# Tuning a minibinder against an HTH cro/C1-type domain

The starting design is a 94-residue helical minibinder that rests three helices against an HTH cro/C1-type domain-containing protein from Paracoccaceae.

Target: MAKLNKYLEAAKLGQAVFSESIGVTQATVSRLARGKMVPSLELALAIEVVTNGAVPVSSWVTPQPANPSSDIIQEAS

Starting binder: SESPEEVVDFILKWFKENGWSWNEVKKFIKRLKKKRKSFIKVAVKEFENQNKESGKLSEEEQEKIIKEIKESVSKRLKNIVKLLEERVEEIEKQ

Structure prediction before any mutation:
């Protein structure tokens, strides 16, 4: 569970309302909340500011060059 | 929540790991400066949505909280931008 999902639940905010607030689609917020995507740095900063630090920039794994993903296969299996 | 310094350290590490040029970093800083009003509006709307769900603050209490949000968001963004500019300037002098 991403920290964004926990924030939205605690604040009782629908994903559609939050998406309107930060200027992205509801589908994007759904993917972010479910951990299915990592936001751009600008979006991550906007989310941190809007949530007053509840969802900090560091809560999203920094986008990595493609190489680290190949090593994860051995760990995840 | 993270301090402005912790956020800036994370941002600069991210730029370095992704191979951004210093010109690209400066453009990012300019975009952040332009988004200040947008971030403030979003934070105020977030409070207004939460206030509709949780309770019935007086108009005076709501106005006070909105003013505090605007000041806090503006100060946080100002501090983050200032630190980013200082770190870029220090590195360019080297």
């Amino acid at each position: 569970m991403a920290k964004l999902n926990k924030y939205l639940e605690a604040a009782k905010l629908g994903q559609a309302v939050f998406s309107e607030s930060i200027g992205v689609t509801q589908a994007t917020v759904s993917r972010l909340a479910r951990g299915k995507m990592v936001p751009s740095l600008e979006l991550a900063l906007a989310i941190e500011v809007v949530t007053n630090g509840a969802v900090p920039v560091s809560s999203w794994v920094t986008p990595q060059p493609a190489n680290p993903s190949s090593d994860i296969i051995q760990e995840a299996s | 929540s993270e301090s402005p310094e912790e956020v800036v350290d994370f941002i600069l590490k991210w730029f370095k790991e992704n191979g951004w040029s210093w010109n690209e970093v400066k453009k990012f800083i300019k975009r952040l400066k332009k988004k200040r009003k947008s971030f403030i509006k979003v934070a105020v709307k977030e409070f207004e949505n939460q206030n509709k769900e949780s309770g019935k603050l007086s108009e005076e209490e709501q106005e006070k909280i909105i003013k505090e949000i605007k000041e806090s968001v503006s100060k946080r963004l100002k501090n983050i931008v200032k630190l980013l500019e200082e770190r870029v300037e220090e590195i360019e002098k080297q």

Aromatic residues on binder helix 1 cover target Leu41 and Val57. Helix 2 runs past target Glu42, Leu45 and Val50 toward target Phe18, and helix 3 meets target Glu48 and Val49. Residues belong to the binder unless marked as the target's. Every structure and outcome here is computed, with nothing measured in a lab.

## Step 1: Glu46→Leu

Re: Glu46→Leu, the prediction is much tighter binding. On helix 2, glutamate hydrogen-bonds to target Tyr7 while lying against hydrophobic target Phe18 and Val50. Leucine keeps those nonpolar contacts and adds target Ser21. The pose shifts, bringing Phe39 and Ala43 onto target Val50. Removing a charge from this greasy patch probably outweighs losing the bonds from Glu46 and Gln50 to target Tyr7. This becomes the current lead.

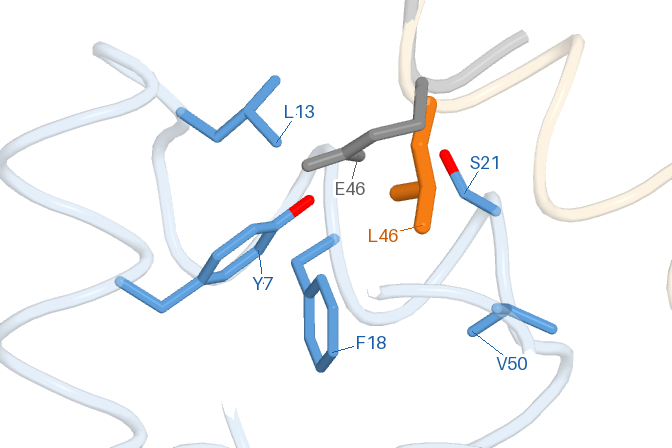
Glu46→Leu, with the old side chain gray, the new one orange, and target Tyr7, Leu13, Phe18, Ser21 and Val50 blue. Here and below, any dashes link polar atoms that lie close in one sampled model; a bond that most other predictions lack is treated as absent in the text.

## Step 2: Val7→Thr and Phe15→Met

With Val7→Thr and Phe15→Met, the binder is expected to bind more tightly. Both sit on helix 1. Valine only grazes the target, whereas the similarly sized threonine hydrogen-bonds to target Glu48. Methionine keeps phenylalanine's contact with target Leu41, which Trp20 now joins. The new bond may help, but neither mutation is tested alone. Both carry forward.

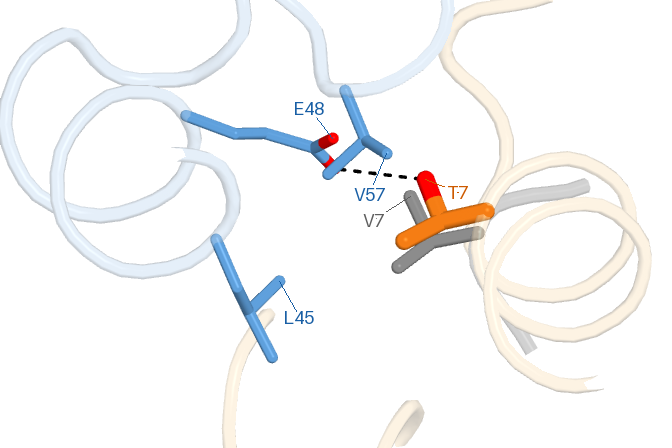
Val7→Thr beside target Leu45, Glu48 and Val57.

## Step 3: Asn49→Ala

The binder bearing Asn49→Ala performs like the current lead in the prediction. Asparagine on helix 2 rests against target Val17, while alanine just brushes target Leu13 and Val17. That contact seems to contribute little, and the lead stands.

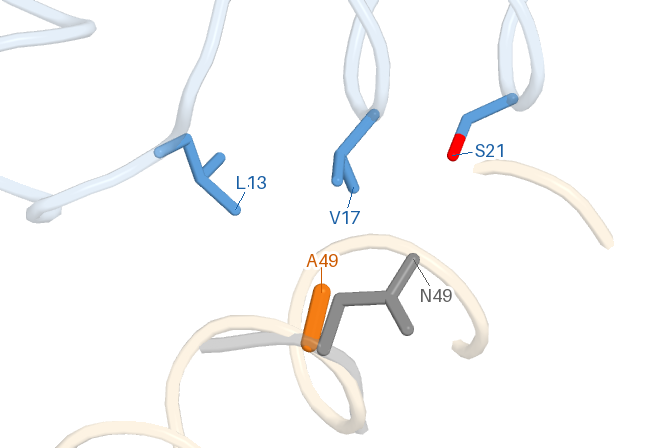
Asn49→Ala near target Leu13, Val17 and Ser21.

## Step 4: Leu32→Gln

With Leu32→Gln, the modelled binder grips the target better. Leucine on helix 2 lies against target Leu45. Glutamine preserves that contact and adds a hydrogen bond to target Glu42, so it plausibly suits a boundary between nonpolar and charged surface. Gln32 joins the lead.

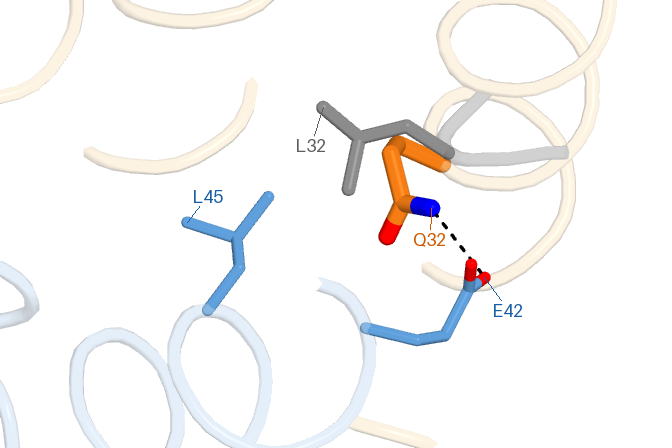
Leu32→Gln with target Glu42 and Leu45.

## Step 5: Glu2→Gln

If Glu2→Gln is engineered in, the target is predicted to find the binder an unchanged partner. This N-terminal loop residue trades contact with target Pro56 and a hydrogen bond to target Ser58 for contact with target Gly53. The bond looks dispensable, though the lead keeps Glu2.

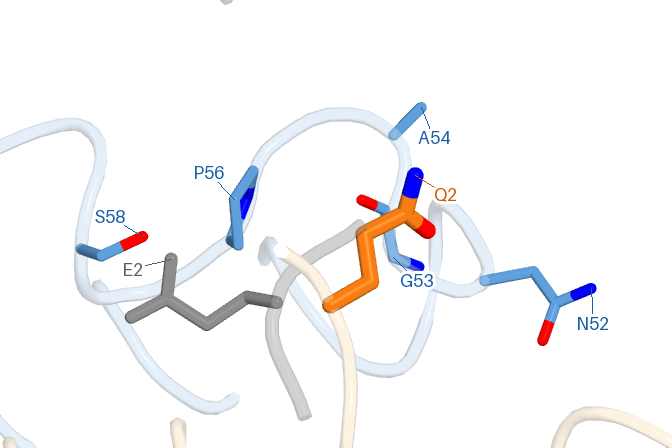
Glu2→Gln near target Gly53, Pro56 and Ser58.

## Step 6: Lys35→Arg

Computed affinity following Lys35→Arg turns out unchanged. Either side chain reaches from helix 2 to form a salt bridge with target Glu42, so arginine apparently offers nothing extra. Lys35 stays.

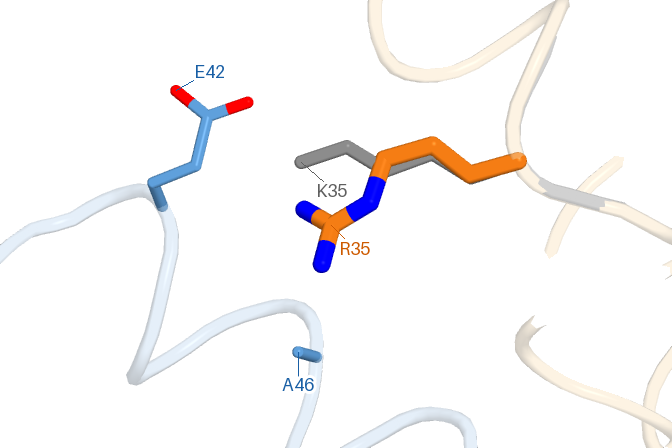
Lys35→Arg beside target Glu42 and Ala46.

## Step 7: Lys45→Met

Re: Lys45→Met, predicted binding matches the current lead. Both residues lean from helix 2 onto target Ser21, a contact that seems not to need a charge. Nearby packing rearranges a little, and the mutation is dropped.

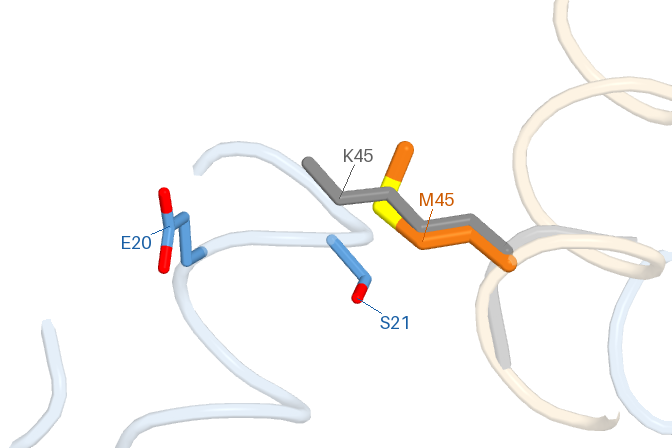
Lys45→Met with target Glu20 and Ser21.

## Step 8: Asn49→Ser

With Asn49→Ser, the binder is expected to bind just as tightly. Like alanine, serine gives up most of the contact with target Val17. Small residues appear acceptable here, polar or not. The lead is unchanged.

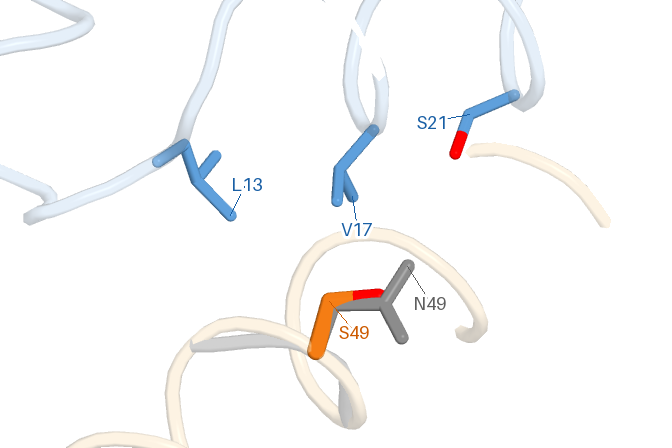
Asn49→Ser near target Leu13, Val17 and Ser21.

## Step 9: Ile11→Leu and Gln32→Phe

The binder bearing Ile11→Leu and Gln32→Phe underperforms the current lead in the prediction. Position 11 on helix 1 still touches target Leu41 and Leu45, although Trp14 loses target Val57. Phenylalanine covers target Leu45 and Ala46 but cannot hydrogen-bond to target Glu42. A cost for losing that bond would fit step 4, but either mutation could be responsible. Neither is kept.

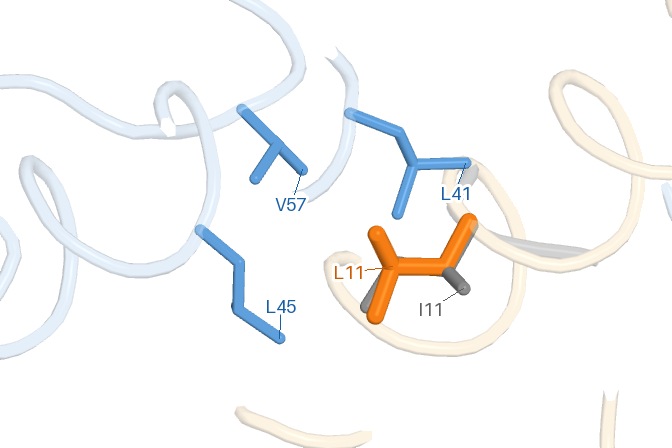
Ile11→Leu near target Leu41, Leu45 and Val57, with the old binder laid onto the new pose.

## Step 10: Trp20→Met, Phe28→Met and Ala43→Leu

With Trp20→Met, Phe28→Met and Ala43→Leu, the modelled binder grips the target worse. Loop position 20 and helix 2 position 28 both lose target Leu41, as does Ile11. The pose shifts, and position 43 moves from target Val50 to target Leu13. Uncovering target Leu41 is a likely cost, though added bulk at 43 may also matter. The lead stands.

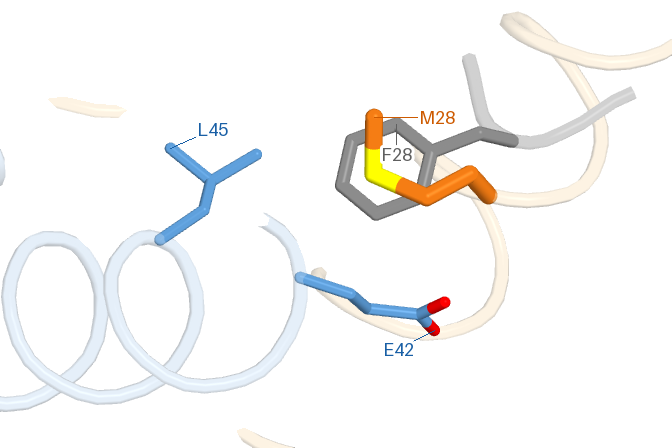
Phe28→Met beside target Glu42 and Leu45, with the old binder overlaid on the new pose.

## Step 11: Glu2→Ser, Lys35→Met and Phe39→Arg

If Glu2→Ser, Lys35→Met and Phe39→Arg go in, the target is predicted to find an equally tight partner. Ser2 loses the bond to target Ser58, and Met35 loses the salt bridge to target Glu42. Arg39 on helix 2 forms its own bridge to that glutamate while keeping phenylalanine's contacts with target Ala46, Val49 and Val50, which may compensate. None carries forward.

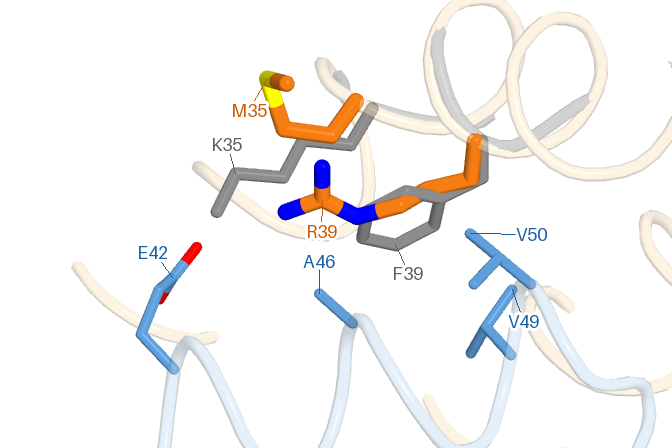
Phe39→Arg and Lys35→Met with target Glu42, Ala46, Val49 and Val50.

## Step 12: Arg31→Lys

Computed affinity following Arg31→Lys comes out about the same. Lysine maintains the salt bridge from helix 2 to target Glu42. Gln32 loses its hydrogen bond to that glutamate without evident cost, a reason not to overrate that bond. Arg31 stays.

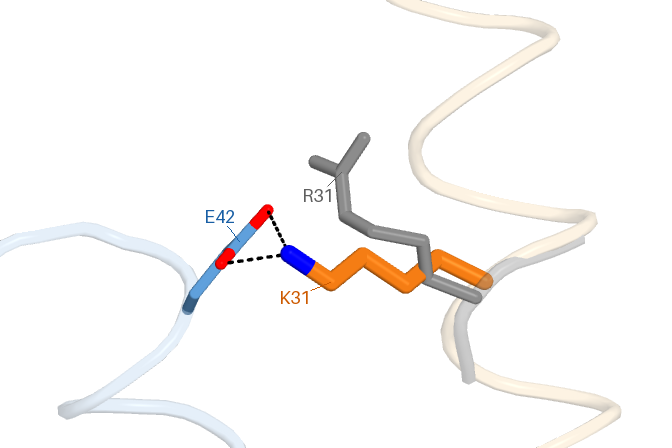
Arg31→Lys beside target Glu42.

## Step 13: Trp20→Asn and Ile80→Tyr

Re: Trp20→Asn with Ile80→Tyr, the binder is predicted to bind just like the current lead. Asn20 lets go of target Leu41. On helix 3, tyrosine keeps isoleucine's contact with target Leu45 and hydrogen-bonds to target Glu48, while Thr7 loses its own bond there. Gains and losses may cancel, and neither mutation is adopted.

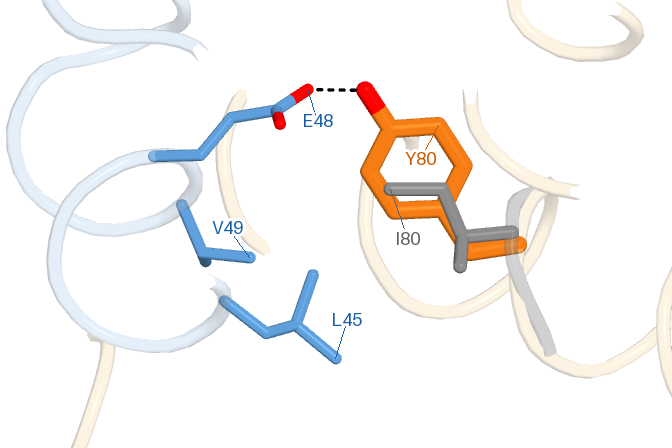
Ile80→Tyr with target Leu45, Glu48 and Val49.

## Step 14: Leu46→Tyr and Val73→Asn

With Leu46→Tyr and Val73→Asn, the binder is expected to bind far less tightly. Tyrosine retains target Phe18 but leaves target Ser21 and Val50 for target Tyr7, Ala11 and Leu13. On helix 3, where valine hardly touches, Asn73 bonds to the backbone of target Val49, while Arg76 loses its backbone bond to target Asn52. Tyrosine may be too large or polar for leucine's site, but the two effects cannot be separated. Both mutations are discarded.

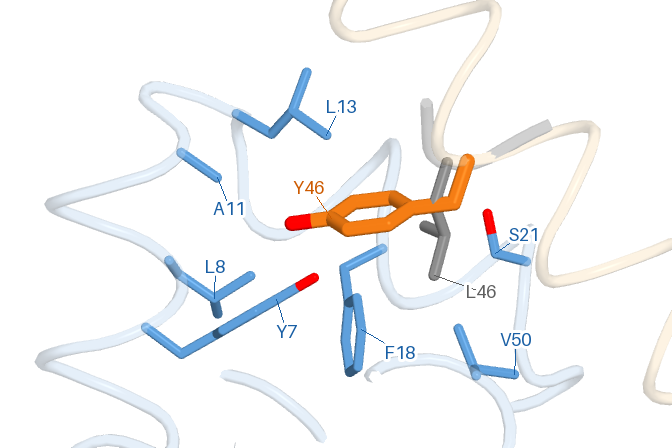
Leu46→Tyr among target Tyr7, Ala11, Leu13, Phe18, Ser21 and Val50.

## Step 15: Val73→Ile and Arg76→Phe

The binder bearing Val73→Ile and Arg76→Phe is predicted to perform like the current lead. Isoleucine now reaches target Val49. Phenylalanine exchanges arginine's salt bridge to target Glu48 and hydrogen bond to target Asn52 for packing against target Glu48 and Val49. Nonpolar contact seems to substitute for polar contact on helix 3. The lead stands.

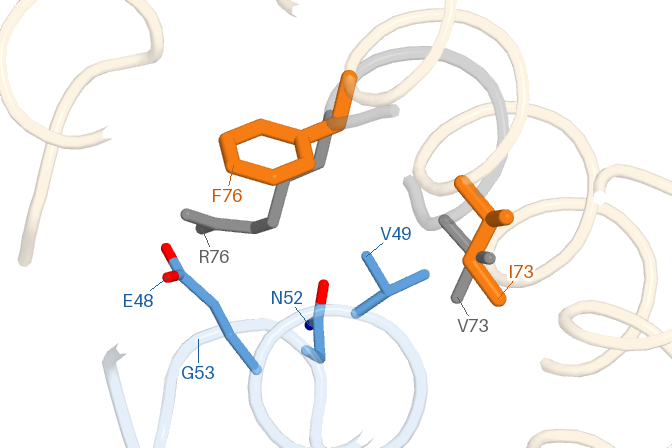
Arg76→Phe and Val73→Ile near target Glu48, Val49, Asn52 and Gly53.

## Step 16: Phe10→Val, Val42→Gly and Asn49→Ala

With Phe10→Val, Val42→Gly and Asn49→Ala, the modelled binder grips the target better. Val10 on helix 1 keeps target Ser58 and adds target Val57. Gly42 on helix 2 largely withdraws from target Ile22 and Val50, while Ala49 holds onto target Val17. Trp14 gains target Ser40 and Trp60 and leaves target Val38. Smaller side chains may let the helices settle differently. Asn49→Ala alone makes no difference in step 3, which points to the other mutations or the combination. All three carry forward.

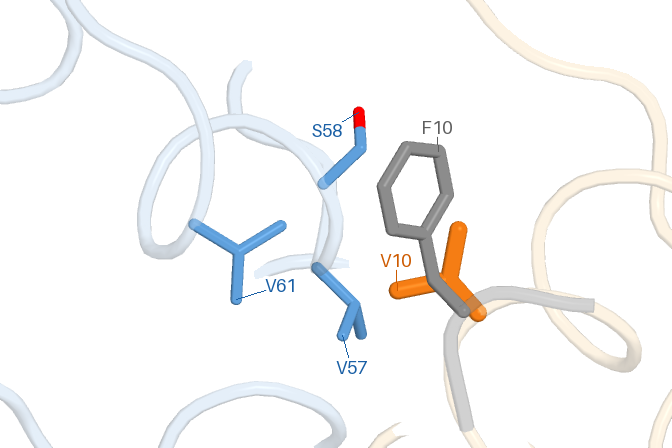
Phe10→Val beside target Val57, Ser58 and Val61.

## Step 17: Phe39→Tyr and Glu53→Ala

If Phe39→Tyr and Glu53→Ala are introduced, the target is expected to find an unchanged partner. Like phenylalanine, tyrosine covers target Ala46, Val49 and Val50, and its hydroxyl seems to add little. Farther along helix 2, position 53 loses only a glancing contact with target Lys12. Neither is kept.

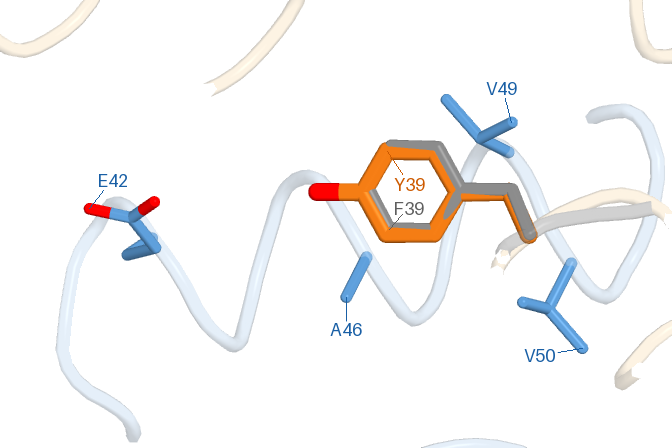
Phe39→Tyr with target Glu42, Ala46, Val49 and Val50.

## Step 18: Glu53→Ala

Predicted affinity following Glu53→Ala alone turns out unchanged. Despite their opposite charges, Glu53 scarcely meets target Lys12, so there is probably little for alanine to lose. The lead keeps Glu53.

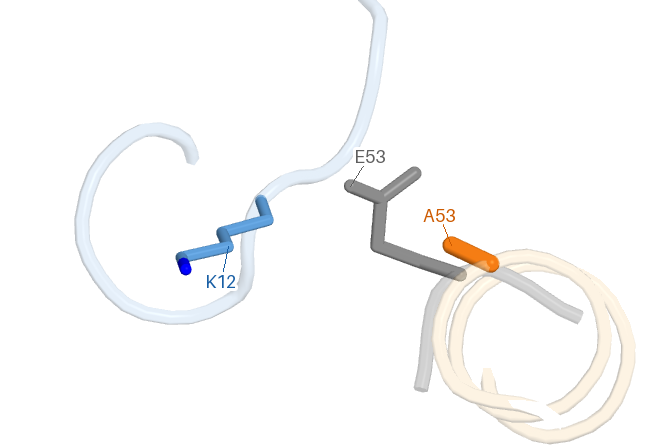
Glu53→Ala near target Lys12.

## What this target wants

The best design comes from step 16 and is predicted to bind far better than the start. It carries Val7→Thr, Phe10→Val, Phe15→Met, Leu32→Gln, Val42→Gly, Glu46→Leu and Asn49→Ala.

Final binder: SESPEETVDVILKWMKENGWSWNEVKKFIKRQKKKRKSFIKGAVKLFEAQNKESGKLSEEEQEKIIKEIKESVSKRLKNIVKLLEERVEEIEKQ

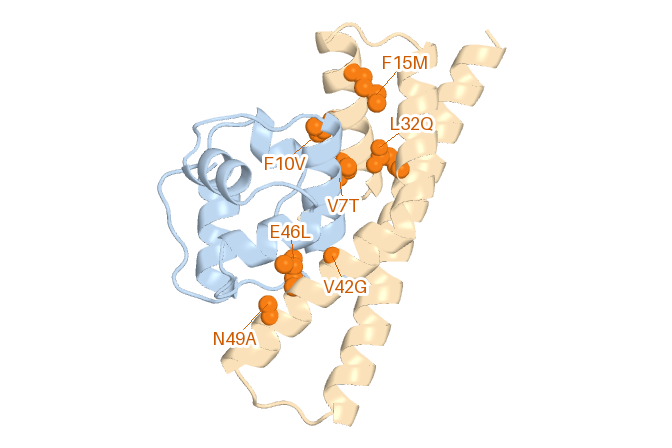
The final complex, with the target pale blue, the binder pale orange and side chains that differ from the start as orange spheres.

The predictions most clearly favor leucine at binder position 46, against target Phe18 and Val50. They also favor hydrophobic cover over target Leu41 and Leu45, supplied here by Ile11, Trp14, Met15, Trp20 and Phe28. Beside that surface they favor polar partners for the target's acids: Gln32 and nearby positive charges for target Glu42, and possibly Thr7 for target Glu48. Small residues at 10 and 42 are favored as part of a combination.

Position 39 accepts several large side chains that cover target Ala46, Val49 and Val50, and positions 2, 45, 49 and 53 tolerate the replacements tried. The predictions argue against glutamate at 46. With less certainty, because these mutations come in groups, they also argue against tyrosine at 46, phenylalanine at 32, and removing the aromatic rings at 20 and 28 together.